# Designing a minibinder for an ANTAR domain protein

The target is an ANTAR domain protein from Mycolicibacterium brisbanense.

Target sequence: MRNFNEHTWGLSTSAISMNLFTVEPAELDSDTTAGAQALTDVAGIALLHQRAIGQRELLVTQLQGVLNDRLTIEQAKGVAAEQADISVGRAFALIRDYAHRRHLTLTDVAKRVVRHDLTIADLTSDIGATEP

Starting binder: MPSDEEIKAKALIADLKRLLNEGDSEAAARAAVNSNINLDDVPDDLLNELIDLMREIIEEMED

Folding the sequences together gives this model.
């Protein structure tokens, strides 16, 4: 039988409302109402500004993602080309074909090549070879 | 003969350069993000230029 929480909760809410009500019901003339309206307008502008900041941050994140993926792929081409003493174009073909055979994204394979978690031997392990 | 992706890349490069020159890095970021270009098909010289422009856009937006 604990309805005190709703009673206390209501009083706390009322106390907040009563502070606003008590302080200025007699002083809420046109000047005070204009001041309250100005604060509401500033709050609206602040919310729009915060939304615009979030949209800007999303654009930066998306663009950084594109850059990071491309940089990683270019690095992987260089690493694989150096390992196998082959052209960058041939290295890219090996990376792409491995990604396709293993159902991995191009970026995932590229990351592993850059980190040396995959070698050229790994990339070529399935190409035309059935050696036991 | 230039491919469709080569033509698109050249147009995007021109747009990004113009927007950055106007100081509108956010519009440049939108143009880059919303472009319908398969970067895997873009010639390397144009791709490198796009990458450099994208770095510049990020720097301008974070300043």

Every structure and binding outcome here is a computed prediction, with no measurement behind it.

## 1. Positions 33 and 55

Problem: The starting binder is our first template. Its Val33 packs against target Leu59, Gln62 and Leu63, and its Arg55 against target Leu67. How do Val33→Leu and Arg55→Lys change affinity?

Solution: They are predicted to raise it, and this mutant becomes the template. Leu33 keeps valine's partners, Lys55 adds target Leu71, and binder Glu26 gains target Leu59. Broader nonpolar packing may explain the gain.

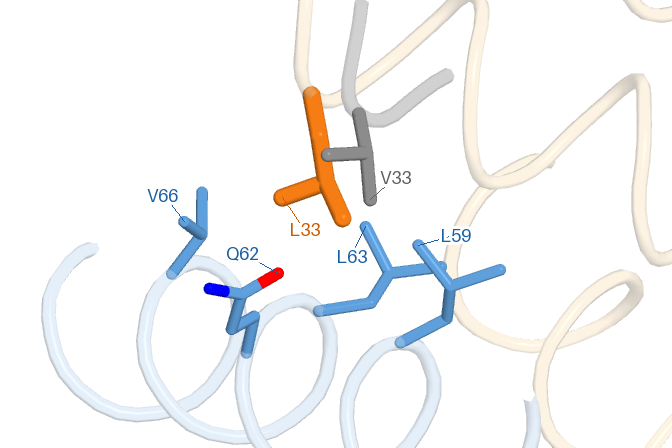
Val33→Leu beside target Leu59, Gln62, Leu63 and Val66, with the old side chain gray, the new orange and the target blue. In every panel, a dashed line is a polar contact in that particular model; the description keeps to bonds found in a majority of the models.

## 2. Positions 33, 39 and 60

Problem: Leu33 packs on the target's Leu59 patch, Leu39 grazes target Val66 and Arg70, and Glu60 grazes target Arg56. Say we introduce Leu33→Asn, Leu39→Glu and Glu60→Gln. Gain, loss or no real change?

Solution: A large predicted loss. The binder docks differently: Asn33 only brushes the region around target Leu67, Glu39 meets target Glu57 and Val60, and Gln60 has no lasting partner. Polar asparagine probably suits the original greasy patch poorly.

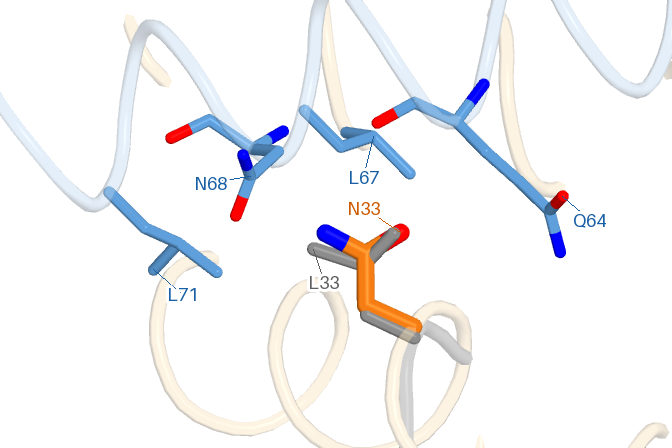
Leu33→Asn with target Gln64, Leu67, Asn68 and Leu71.

## 3. Positions 29 and 62

Problem: Ala29 lightly touches target Leu59 and Leu63, while Glu62 rests on target Val60. Do Ala29→Lys and Glu62→Pro make the association less stable?

Solution: Yes, much less in the model, which finds no reliable pose. Lysine may crowd the leucines, and proline may disturb the end of the binder's third helix.

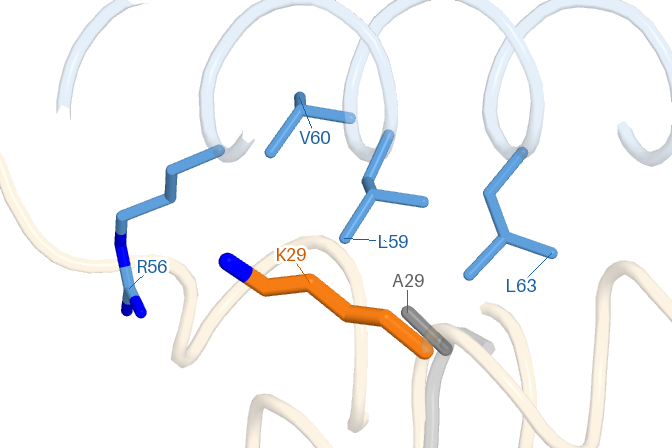
Ala29→Lys with target Arg56, Leu59, Val60 and Leu63.

## 4. Positions 33 and 47

Problem: Leu33 contacts target Leu59, Gln62 and Leu63, and Leu47 lies against target Arg70. Quick check on Leu33→Val with Leu47→Thr: gain, loss or wash?

Solution: A predicted loss. Val33 misses Leu59, though binder Ala29 picks it up, and Thr47 still meets Arg70. Both substitutions remove nonpolar surface, which likely thins the packing.

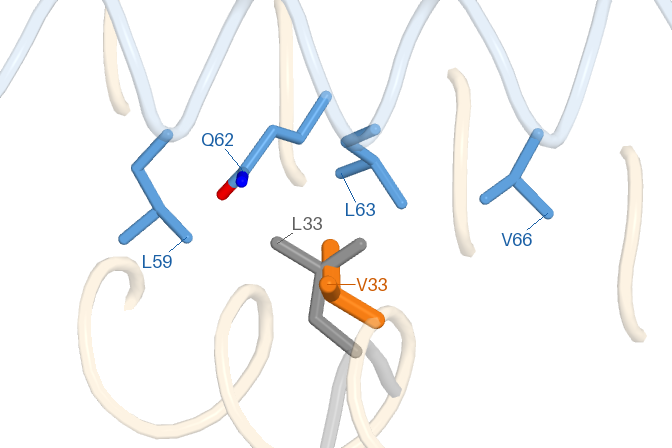
Leu33→Val with target Leu59, Gln62, Leu63 and Val66.

## 5. Positions 55 and 61

Problem: Lys55 covers target Leu67 and Leu71. Met61 packs against target Arg56, Leu59 and Val60, and makes a backbone hydrogen bond with that arginine. How do Lys55→Ile and Met61→Tyr affect affinity?

Solution: Predicted affinity falls sharply, with no dependable placement. Both original side chains are long and flexible, and stiffer ones may fit less well.

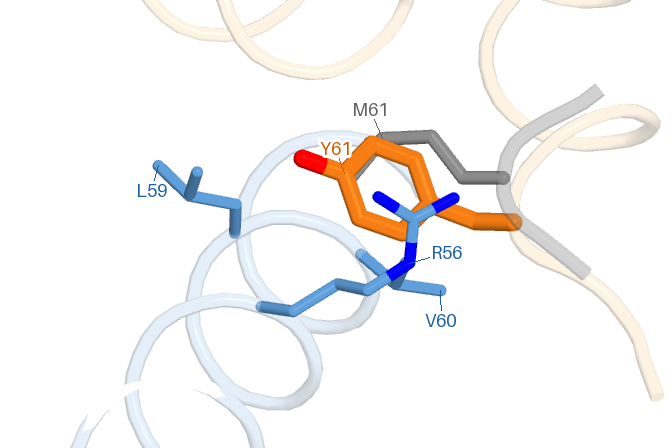
Met61→Tyr with target Arg56, Leu59 and Val60.

## 6. Positions 26 and 40

Problem: Glu26 forms a salt bridge with target Arg56 and touches target Leu59. Asp40 bridges to target Arg70 and packs against target Phe92 and Leu106. Suppose we make Glu26→Leu and Asp40→Glu. Does binding gain or lose?

Solution: It loses heavily in the prediction, and the pose becomes uncertain. Leucine cannot form a salt bridge, and glutamate keeps the charge but may be too long for aspartate's niche.

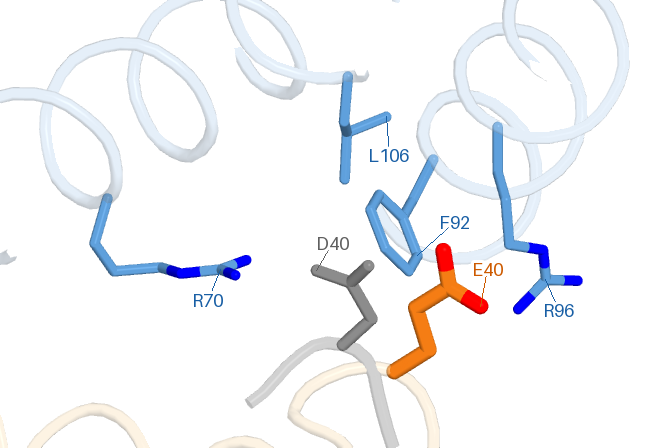
Asp40→Glu with target Arg70, Phe92, Arg96 and Leu106.

## 7. Positions 40 and 58

Problem: Asp40 pairs with target Arg70, and Ile58 packs on target Leu63 and Gln64. Do Asp40→Trp and Ile58→Val destabilize the complex?

Solution: Yes, severely by prediction, leaving no convincing pose. Tryptophan trades a small anion for a bulky ring and valine shortens a packing side chain, so either could be responsible.

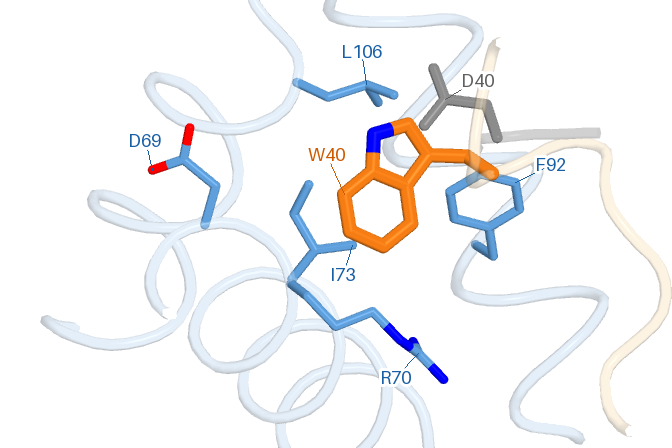
Asp40→Trp with target Arg70, Ile73, Phe92 and Leu106.

## 8. Positions 25, 29 and 54

Problem: Ser25 skims target Arg56, Ala29 skims target Leu59 and Leu63, and Met54 packs against target Leu63 and Leu67. Ser25→Tyr, Ala29→Ser and Met54→Val: gain, loss or wash?

Solution: A large modelled loss, with a shifted pose. Tyr25 finds no steady partner, Ser29 settles against its two leucines, and Val54 hardly reaches its own pair. Methionine's reach probably matters.

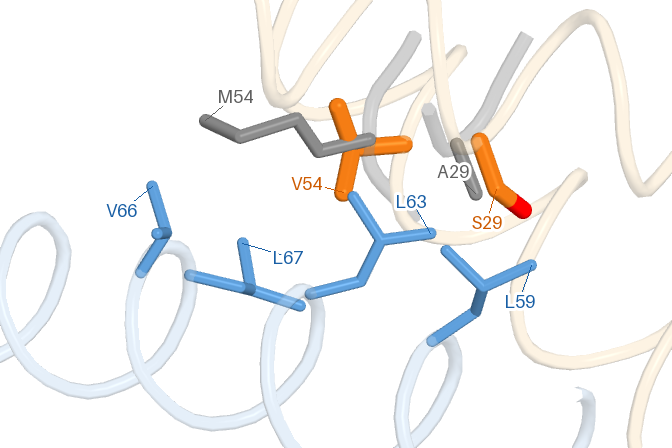
Met54→Val and Ala29→Ser with target Leu59, Leu63, Val66 and Leu67.

## 9. Positions 39 and 62

Problem: Leu39 grazes target Val66 and Arg70, and Glu62 contacts target Val60. What do Leu39→Lys and Glu62→Leu do to affinity?

Solution: They are predicted to lower it greatly. Lys39 grazes only Arg70, Leu62 stays on Val60, and binder Lys55 loses target Leu67. Lysine may be repelled by the arginine, but these modest contact changes hardly explain so large a drop.

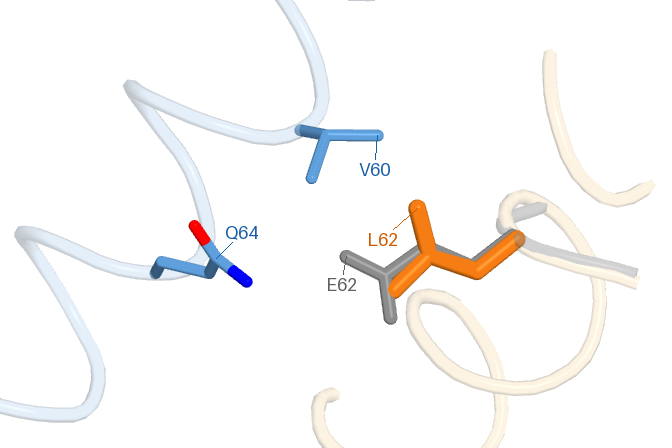
Glu62→Leu with target Val60 and Gln64.

## 10. Positions 30, 33 and 40

Problem: Arg30 and Leu33 both pack on target Leu59, while Asp40 pairs with target Arg70. Say we try Arg30→Tyr, Leu33→Ile and Asp40→Ile. Gain, loss or no real change?

Solution: A steep predicted loss, without a trustworthy pose. Removing the salt bridge is a plausible cause, though the new shapes near Leu59 may contribute.

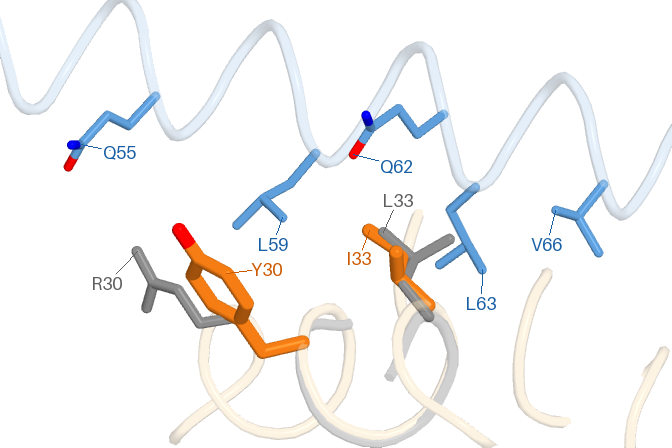
Leu33→Ile and Arg30→Tyr with target Gln55, Leu59, Gln62 and Leu63.

## 11. Positions 29, 54 and 58

Problem: Ala29 grazes target Leu63, and Met54 and Ile58 pack against it. Is the association less stable with Ala29→Ile, Met54→Leu and Ile58→Val?

Solution: Yes, far less in the model, and no clear pose emerges. All three stay hydrophobic, which suggests that shape matters here as well as greasiness.

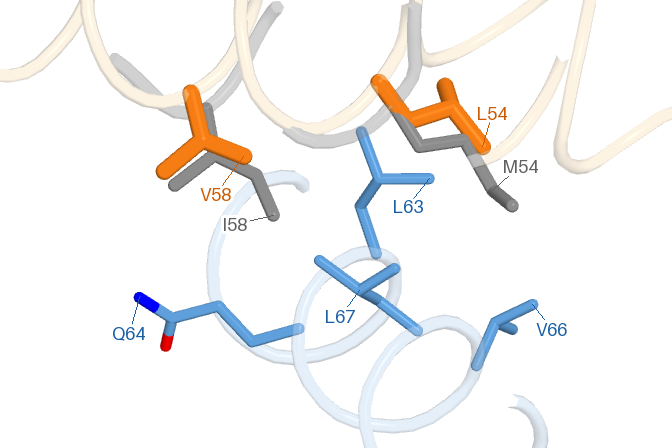
Ile58→Val and Met54→Leu with target Leu63, Gln64, Val66 and Leu67.

## 12. Positions 33 and 58

Problem: Leu33 and Ile58 approach target Leu63 from the binder's second and third helices. Leu33→Gly with Ile58→Ser: gain, loss or wash?

Solution: A major computed loss, with docking unresolved. Both substitutions strip away nonpolar bulk, probably leaving Leu63 poorly covered, and glycine may also loosen its helix.

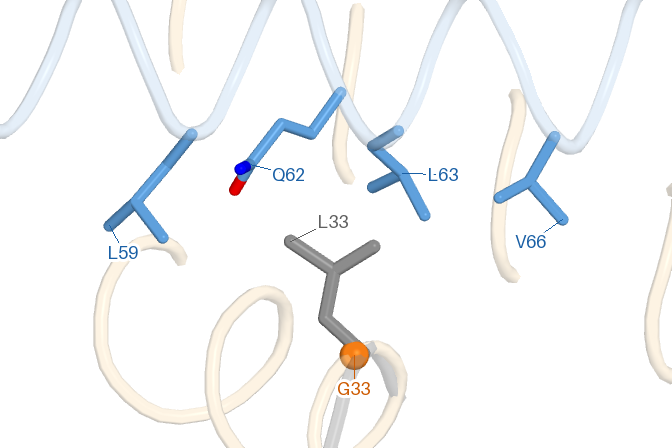
Leu33→Gly with target Leu59, Gln62, Leu63 and Val66.

## 13. Positions 26, 30 and 58

Problem: Glu26 pairs with target Arg56, Arg30 leans on target Leu59, and Ile58 contacts target Leu63 and Gln64. How do Glu26→Arg, Arg30→Met and Ile58→Leu change affinity?

Solution: Expected affinity drops steeply, and the binder cannot be placed reliably. Turning a salt bridge into two facing positive charges is a likely cause, though it is not tested alone.

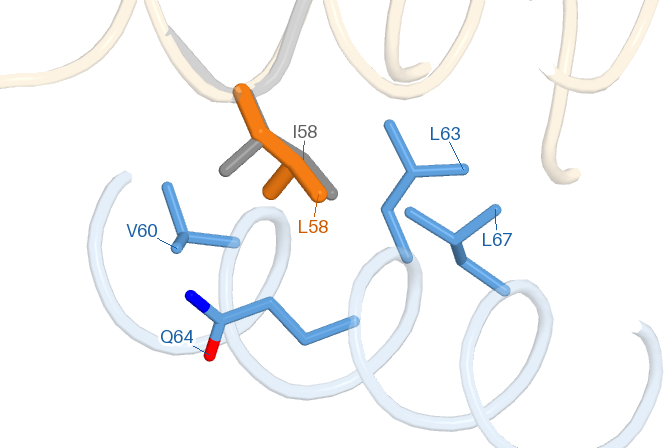
Ile58→Leu with target Val60, Leu63, Gln64 and Leu67.

## 14. Positions 33 and 61

Problem: Leu33 and Met61 share target Leu59, and Met61 also meets target Arg56 and Val60. Suppose we build in Leu33→Trp and Met61→Phe. Does binding gain or lose?

Solution: The prediction is a heavy loss, with no settled pose. Tryptophan may be oversized, and position 61 may have no room for a ring, as the tyrosine mutant also suggests.

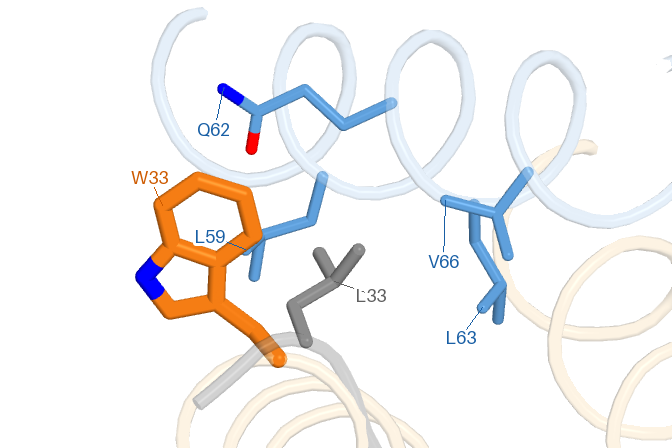
Leu33→Trp with target Leu59, Gln62, Leu63 and Val66.

## 15. Positions 10 and 32

Problem: Lys10, in the first helix, has no steady target partner, and Ala32 just brushes target Leu63. Do Lys10→Met and Ala32→Tyr make the association less stable?

Solution: No, it is predicted to become more stable, and this mutant is the new template. Tyr32 packs on Leu63, plausibly filling space that alanine leaves empty, although binder Leu33 loses target Leu59 and binder Ile51 loses target Leu67. Met10 stays off the interface, but an indirect effect is possible.

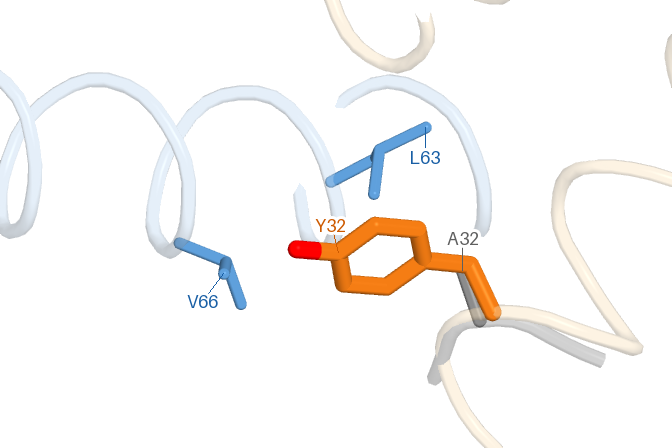
Ala32→Tyr with target Leu63 and Val66.

## 16. Positions 32, 33 and 62

Problem: Tyr32 packs on target Leu63, Leu33 on target Gln62 and Leu63, and Glu62 on target Val60. Tyr32→Phe, Leu33→Phe and Glu62→Gln: gain, loss or wash?

Solution: A predicted gain, making this the template. Both rings add target Val66, Phe33 also recovers target Leu59, and binder Gln62 keeps Val60. Elsewhere in the binder, Ala29 gains Leu59, Glu26 moves its packing from Leu59 to target Arg56, and Met54 loses Val66. The paired rings probably cover this hydrophobic face more fully.

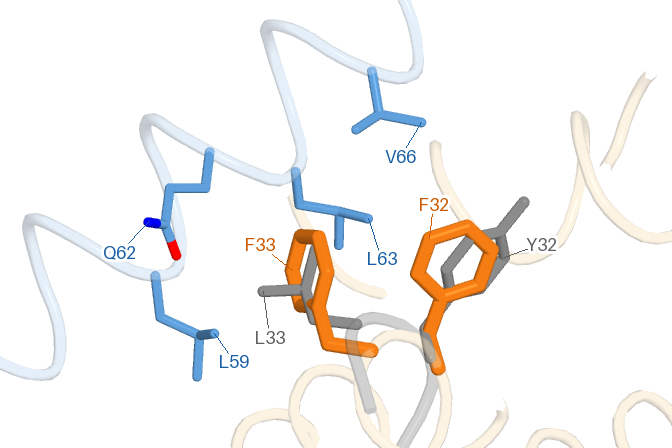
Leu33→Phe and Tyr32→Phe with target Leu59, Gln62, Leu63 and Val66.

## 17. Positions 30, 40 and 57

Problem: Arg30 contacts target Leu59, Asp40 bridges to target Arg70, and Ile57 packs on target Leu63. How does affinity respond to Arg30→Lys, Asp40→Ser and Ile57→Phe?

Solution: It is predicted to fall greatly, leaving the pose in doubt. Serine gives up the charge pairing, and another ring may overcrowd Leu63.

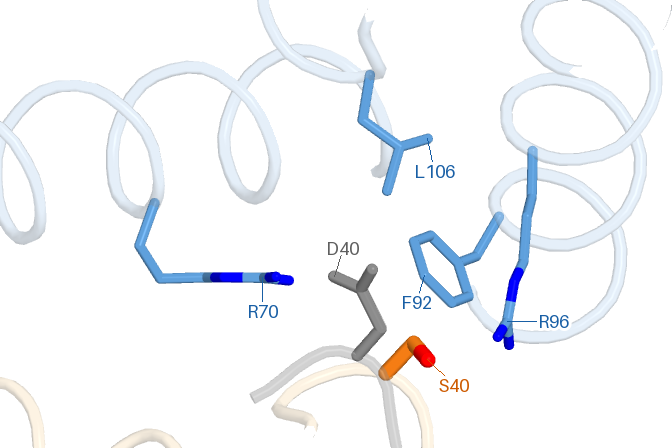
Asp40→Ser with target Arg70, Phe92, Arg96 and Leu106.

## 18. Positions 29 and 57

Problem: Ala29 now packs against target Leu59, and Ile57 against target Leu63. Say we make Ala29→Gln and Ile57→Phe. Gain, loss or no real change?

Solution: A large predicted loss, with no credible pose even though Asp40 is intact. Both side chains grow, perhaps beyond the available room.

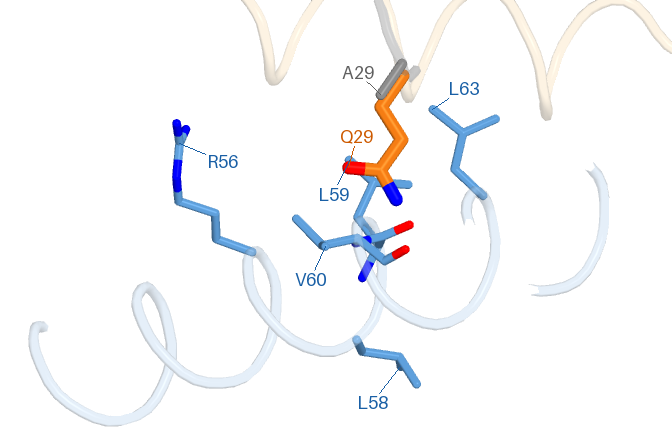
Ala29→Gln with target Arg56, Leu59, Val60 and Leu63.

## 19. Positions 33 and 39

Problem: Phe33 spans target Leu59, Gln62, Leu63 and Val66, while Leu39 grazes target Val66 and Arg70. Do Phe33→Arg and Leu39→Asp destabilize the association?

Solution: Yes, greatly in the model, and the pose shifts. Asp39 forms a salt bridge with Arg70, but Arg33 keeps only Leu59, binder Phe32 loses Leu63 and Val66, and binder Glu26 stops packing on target Arg56. The new charge pair apparently cannot repay the lost packing.

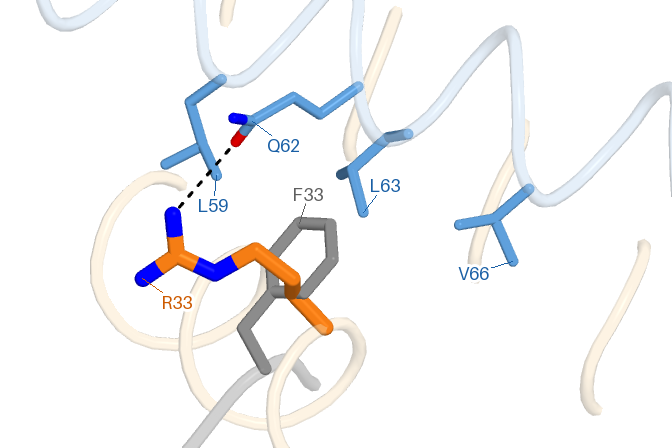
Phe33→Arg with target Leu59, Gln62, Leu63 and Val66.

## What this target wants

The best design is mutant 16, predicted to bind far better than the start. It carries Lys10→Met, Ala32→Phe, Val33→Phe, Arg55→Lys and Glu62→Gln.

Final binder: MPSDEEIKAMALIADLKRLLNEGDSEAAARAFFNSNINLDDVPDDLLNELIDLMKEIIEEMQD

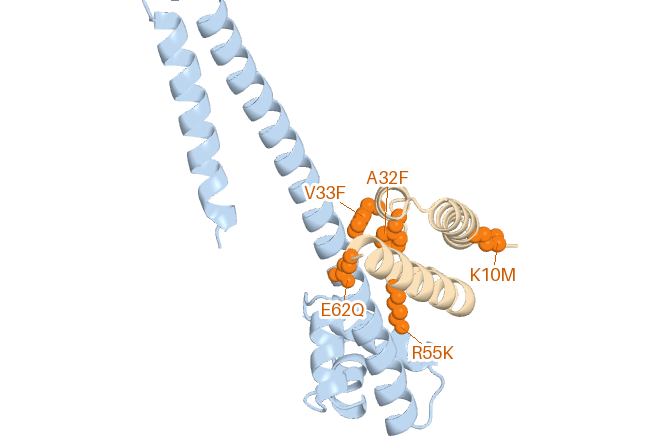
The final complex, with the target pale blue, the binder pale orange and side chains that differ from the start as orange spheres.

The predictions favor closely fitted nonpolar cover for target Leu59, Val60, Leu63, Val66 and Leu67. The binder supplies it with phenylalanines at 32 and 33, a small alanine at 29, flexible methionines at 54 and 61, and isoleucines at 57 and 58. Lys55 extends the cover to target Leu71.

Around this patch, they favor acidic binder residues facing the target's positive charges: Glu26 with Arg56, Asp40 with Arg70, Asp41 with Arg96 and Asp44 with Lys77, although Asp44 also lies near target Glu74.

They disfavor replacing Glu26 or Asp40, enlarging Ala29, reshaping Met54 or Ile58, charging position 39, putting rings at 57 or 61, and placing polar, tiny or oversized side chains at 33. Every mutant combines substitutions, so each single-position preference remains an inference.